Mutational analysis of an antibody Fv designed against a putative pre-16S rRNA nuclease

The target was a putative pre-16S rRNA nuclease from Desulfovibrionaceae, possibly a single domain of the protein. The site comprised helical surfaces and neighbouring loops.

Target sequence: MKYVAIDYGTKYTGIAVSDSMGVFAFPKQSIIMTTQKEFFIKLVELIYVESPDALVVGLPVLFDNSETLITRQVRNFIKRLKHKIMLPVFLMKEILSSYEAKLDLQSVGYRKNKIKSVLDQQAAVRILQSFLDQSESERVQV

Starting Fv: VH: QVQLVQSGAEVKKPGASVKVSCKASGYTSNLSLVHWVRQAPGQGLEWMGYIFPPRGNKKYNEKFRGKATMTSDTSASTAYMELSSLRSDDTAVYYCARTDVTDIYMHYWGQGTTVTVSS VL: DIVMTQSPSTLSASVGDRVTITCKASQDISDILAWYQQKPGKAPKLLISDATTLQSGVPSRFSGSGSGTEFTLTISSLQPDDFATYFCQQLMYPPLTFGQGTKLEIK

All structures and outcomes described here were predicted by a model, and none came from experiment. Binder residues are marked HC (heavy chain) or LC (light chain), unmarked residues belong to the target, and numbering is sequential along each chain. Each design was made from the baseline, the best sequence up to that point. The first baseline was the starting Fv, which could not be placed reliably on the target.

Design 1. HC I104->L in CDR-H3 and LC L91->I in CDR-L3 changed the branching of two aliphatic residues with no assignable contacts. The design underperformed the baseline in silico and was dropped. Its binding mode remained undefined, leaving no structural explanation.

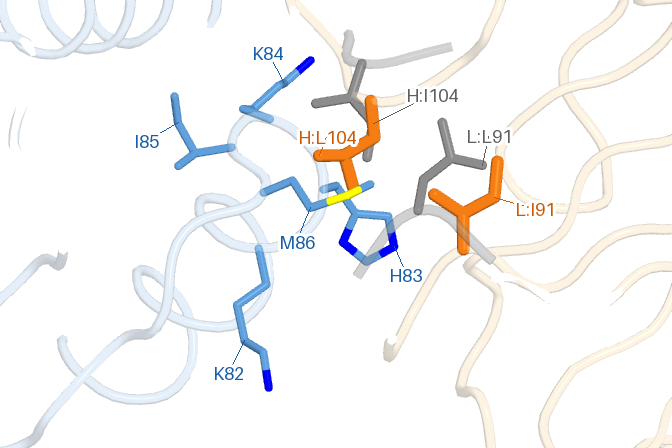
HC I104->L and LC L91->I are shown with target residues K82 to M86, with old side chains gray, new ones orange and the target's residues blue. The close-ups each come from a single predicted structure, whose polar contacts are dashed; the text counts only contacts that most of the models share.

Design 2. LC Y93->Q replaced a CDR-L3 aromatic, likewise without known partners, with a flexible amide. It scored far above the starting Fv and became the baseline. The Fv now had a defined position, with LC Q93 lying against L87 and P88 and hydrogen bonding to Q141. Glutamine probably suited this spot because its slender stem could rest on nonpolar loop residues while its tip reached a polar partner.

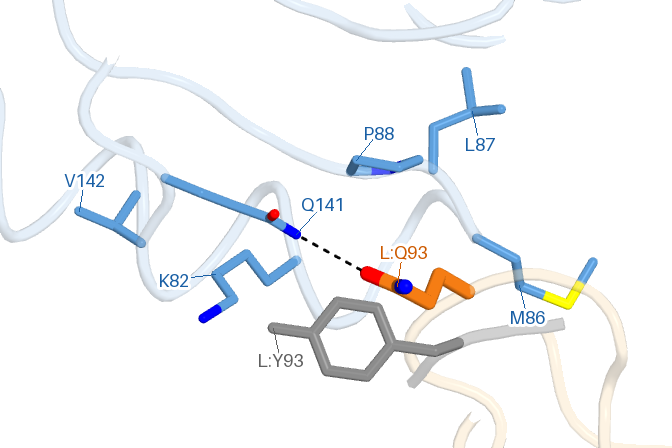
LC Y93->Q is shown with target residues M86, L87, P88 and Q141.

Design 3. HC R55->W altered a CDR-H2 residue resting on V49, and LC D31->L altered a CDR-L1 residue hydrogen bonded to H83. The pair was predicted to be severely damaging and was discarded. The Fv could no longer be docked with confidence. Leucine's side chain cannot hydrogen bond to histidine, so a lost polar anchor was a plausible cause, although the mutations were not separated.

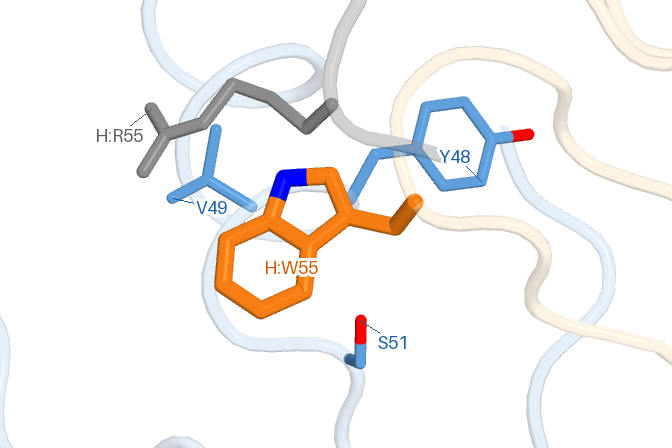
HC R55->W is shown with target residues Y48, V49 and S51.

Design 4. HC R55->Y, at the V49 contact, was combined with HC T102->L in CDR-H3, where threonine only grazed K84. This design outperformed the baseline in silico and replaced it. HC Y55 lay against E45 and V49 and hydrogen bonded to E45, while HC L102 met F40, I41 and V44. Burial of this hydrophobic helical patch and the tyrosine's mixed polar and nonpolar contacts may each have contributed.

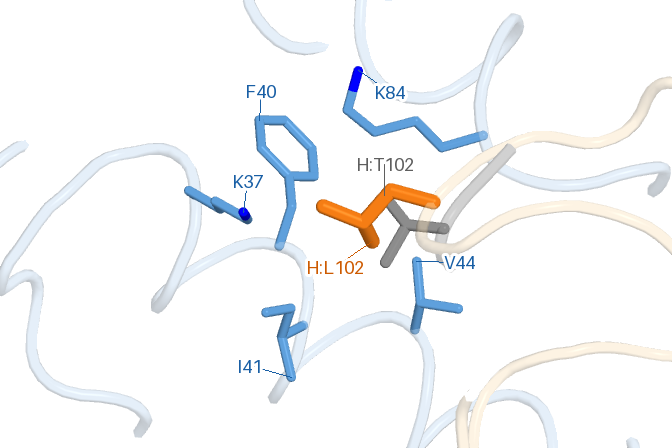
HC T102->L is shown with target residues F40, I41, V44 and K84.

Design 5. HC L31->P changed a CDR-H1 residue touching I41 and E45, and LC S30->G removed a CDR-L1 side chain that brushed K82. The mutations were predicted to be tolerated, without benefit, so the baseline stood. HC P31 retained only I41, LC G30 had no persistent partner, and HC L102 gained contact with K84. The lost interactions were perhaps minor or offset by that gain.

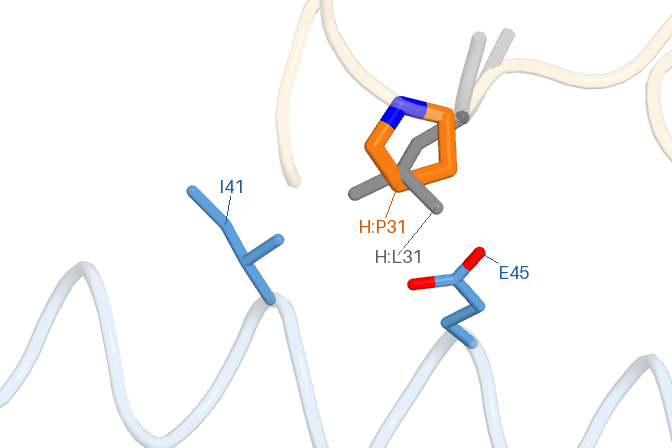
HC L31->P is shown with target residues I41 and E45.

Design 6. HC V101->L lengthened a CDR-H3 residue that made no consistent contact. It scored about level with the baseline and was not retained. HC L101 reached I41, and HC N57 gained a hydrogen bond to the Y48 backbone. Because HC L31 and HC L102 already touched I41, further coverage may have added little.

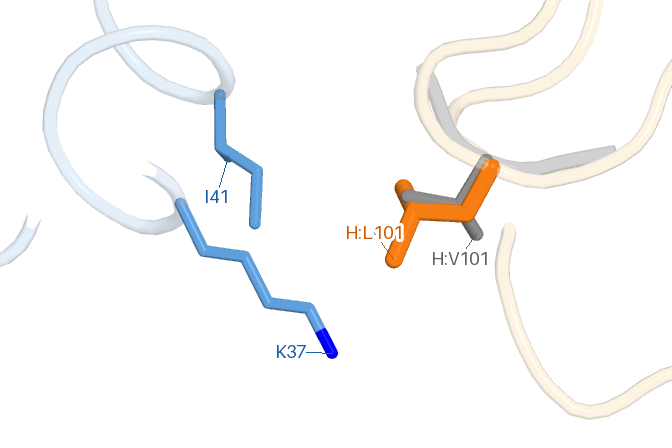
HC V101->L is shown with target residues K37 and I41.

Design 7. HC K59->L removed a CDR-H2 lysine that formed a salt bridge with D53 and a hydrogen bond to the P52 backbone. HC I104->F enlarged a residue lying along H83, K84, I85 and M86. Together they were predicted to destabilize the complex greatly and were rejected. HC F104 kept the same partners, but HC L59 disengaged. HC N57 exchanged packing on V49 for a bond to the Y48 backbone, and LC M92 lost its backbone bond to L87. Loss of the charge pair was a likely cause, though the bulkier ring might also have displaced neighbouring loops.

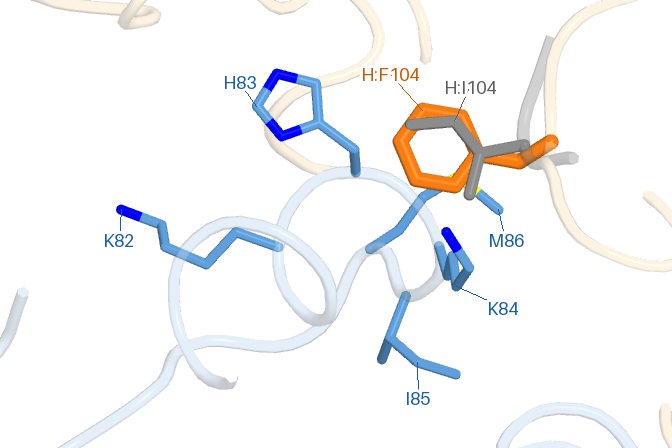
HC I104->F is shown with target residues K82 to M86.

Design 8. HC Y50->I replaced a CDR-H2 ring spanning Y48 and M86, while LC D50->E extended a CDR-L2 residue in marginal contact with H83. The result scored far below the baseline, which was kept. HC I50 touched only M86, LC E50 packed against H83, and HC N57 bonded to the Y48 backbone. These additions apparently could not replace the aromatic packing on Y48, although a cost from the glutamate was not excluded.

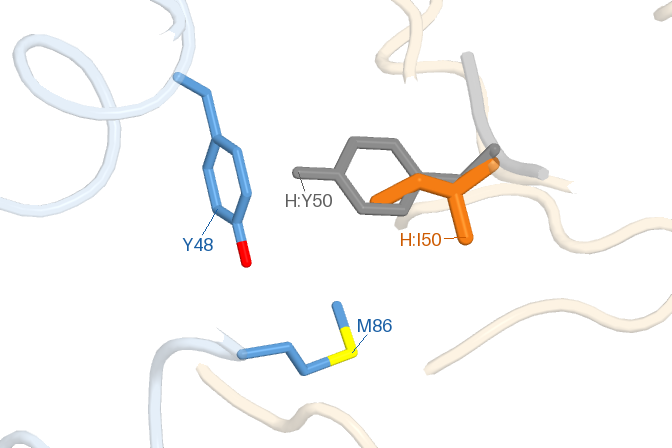
HC Y50->I is shown with target residues Y48 and M86.

Design 9. HC N57->L removed a CDR-H2 amide that touched Y48 and V49 and hydrogen bonded to S51 and the V49 backbone. LC M92->Y changed a CDR-L3 residue paired backbone to backbone with L87. In silico the combination underperformed, and it was set aside. HC L57 preserved the packing but not the hydrogen bonds. LC Y92 engaged Q141 and the V142 backbone in place of L87, and LC D50 settled against H83. The original polar network was presumably worth more than these replacements.

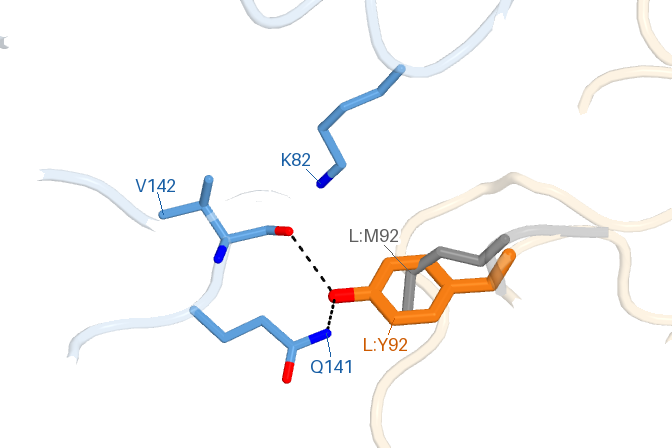
LC M92->Y is shown with target residues K82, Q141 and V142.

Design 10. HC L102->W and LC Q93->W placed tryptophans at the position covering F40, I41 and V44 and at the one contacting L87, P88 and Q141. They were predicted to be highly damaging, and neither was kept. HC W102 left the hydrophobic patch for K37 and a backbone hydrogen bond with K84, while LC W93 kept its neighbours but lost the bond to Q141. HC L31 lost E45, and HC N57 traded V49 packing for a bond to the Y48 backbone. One or both rings were probably too large.

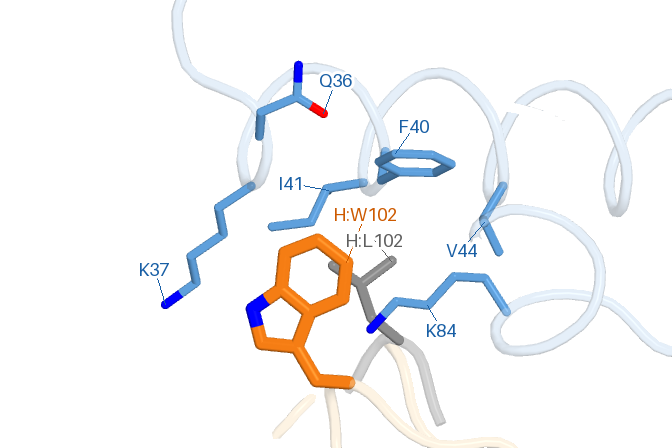
HC L102->W is shown with target residues K37, F40, I41, V44 and K84.

Design 11. HC L31->F put a ring where leucine touched I41 and E45. The predicted effect was neutral, leaving the baseline unchanged. Phenylalanine met the same residues, and HC N57 bonded to the Y48 backbone. This position seemed to accept nonpolar side chains of varied shape.

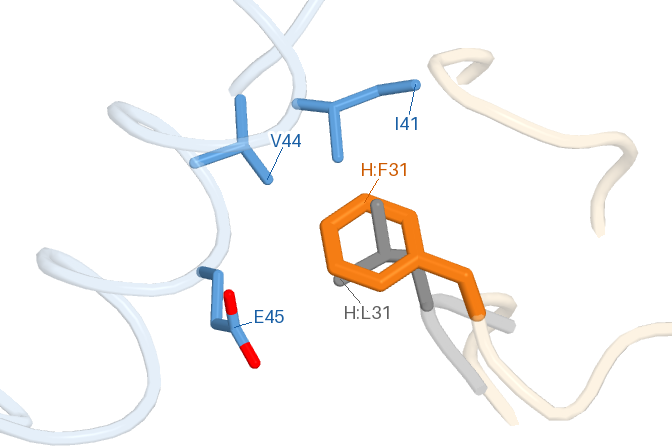
HC L31->F is shown with target residues I41, V44 and E45.

Design 12. LC Q93->T shortened the residue that lay on L87 and P88 and bonded to Q141. It scored below the baseline and was abandoned. Threonine reached only P88, and HC N57 lost its packing on Y48 and V49 while gaining the Y48 backbone bond. Polarity alone appeared insufficient without glutamine's reach.

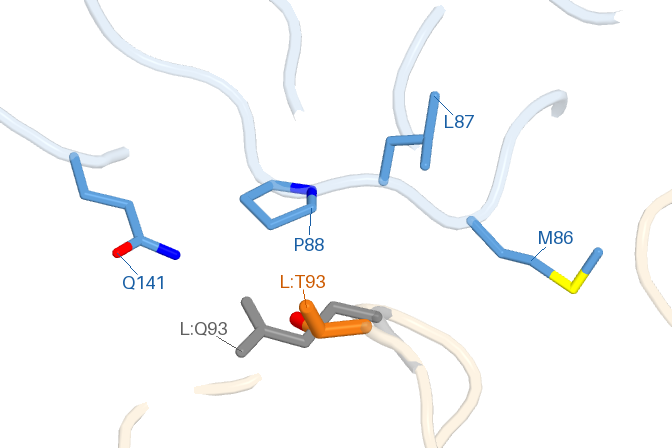
LC Q93->T is shown with target residues M86, L87, P88 and Q141.

Design 13. HC L33->V trimmed a CDR-H1 contact with Y48, and HC Y55->W replaced the tyrosine that covered E45 and V49 and bonded to E45. The design scored on a par with the baseline and was not adopted. Both new residues kept their packing partners, but the hydrogen bond disappeared. Aromatic coverage at HC position 55 may therefore have mattered more than the hydroxyl.

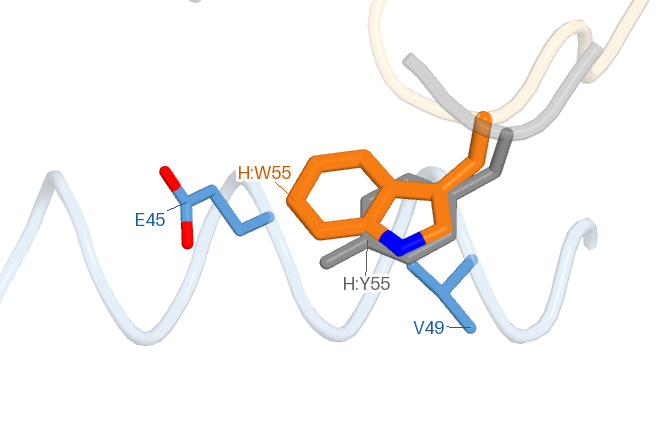
HC Y55->W is shown with target residues E45 and V49.

Design 14. HC K58->T changed a CDR-H2 residue with no lasting target contact, and LC S30->D placed an acid where serine skimmed K82. The pair was predicted to be advantageous and became the baseline. LC D30 formed a salt bridge with K82, and LC I32 gained contact with H83. HC T58 remained unengaged, while HC N57 lost packing on Y48. The new charge pair was the most evident explanation, but an indirect contribution from threonine remained possible.

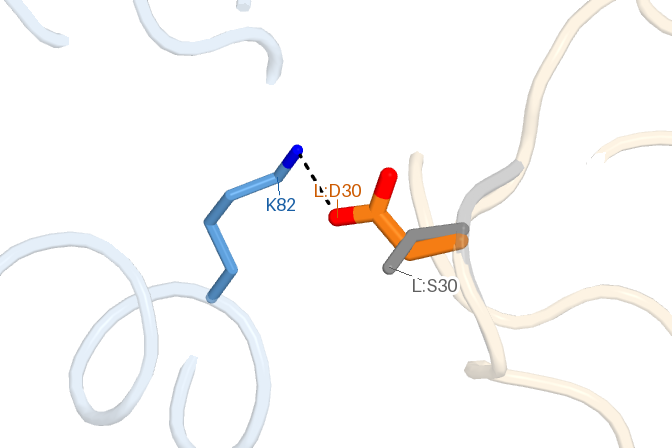
LC S30->D is shown with target residue K82.

Design 14 was the best overall, scoring far above the starting Fv with a confidently predicted interface. It carried HC R55->Y, HC K58->T, HC T102->L, LC S30->D and LC Y93->Q.

Final Fv: VH: QVQLVQSGAEVKKPGASVKVSCKASGYTSNLSLVHWVRQAPGQGLEWMGYIFPPYGNTKYNEKFRGKATMTSDTSASTAYMELSSLRSDDTAVYYCARTDVLDIYMHYWGQGTTVTVSS VL: DIVMTQSPSTLSASVGDRVTITCKASQDIDDILAWYQQKPGKAPKLLISDATTLQSGVPSRFSGSGSGTEFTLTISSLQPDDFATYFCQQLMQPPLTFGQGTKLEIK

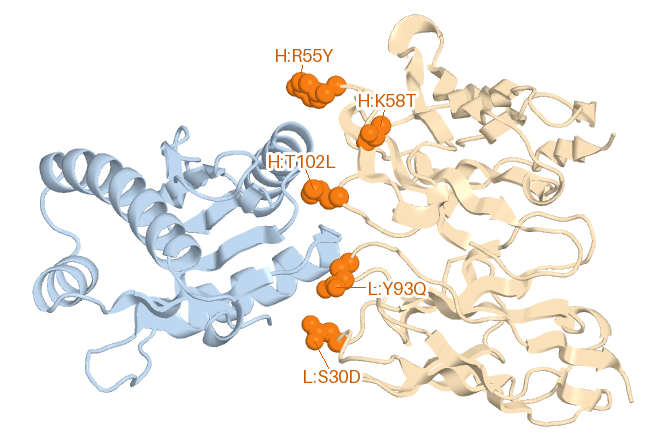
The final complex is shown with the target pale blue, the binder pale orange and side chains that differ from the start as orange spheres.

Against this target, the predictions favored a nonpolar core: leucine at HC 102 on F40, I41 and V44, isoleucine at HC 104 along H83 to M86, an aromatic at HC 50 across Y48 and M86, and another at HC 55 over E45 and V49. Around it they favored matched polar groups, with HC K59 opposite D53, HC N57 at S51, LC D30 opposite K82 and LC D31 at H83, together with backbone pairing between LC M92 and L87. Glutamine at LC 93 had the most direct support, whereas most other preferences were inferred from paired mutations. HC 31 and HC 101 tolerated the nonpolar substitutions tried. The predictions disfavored designs that replaced polar anchors with leucine, removed the ring at HC 50, shortened LC 93, or crowded HC 102 and LC 93 with large aromatics.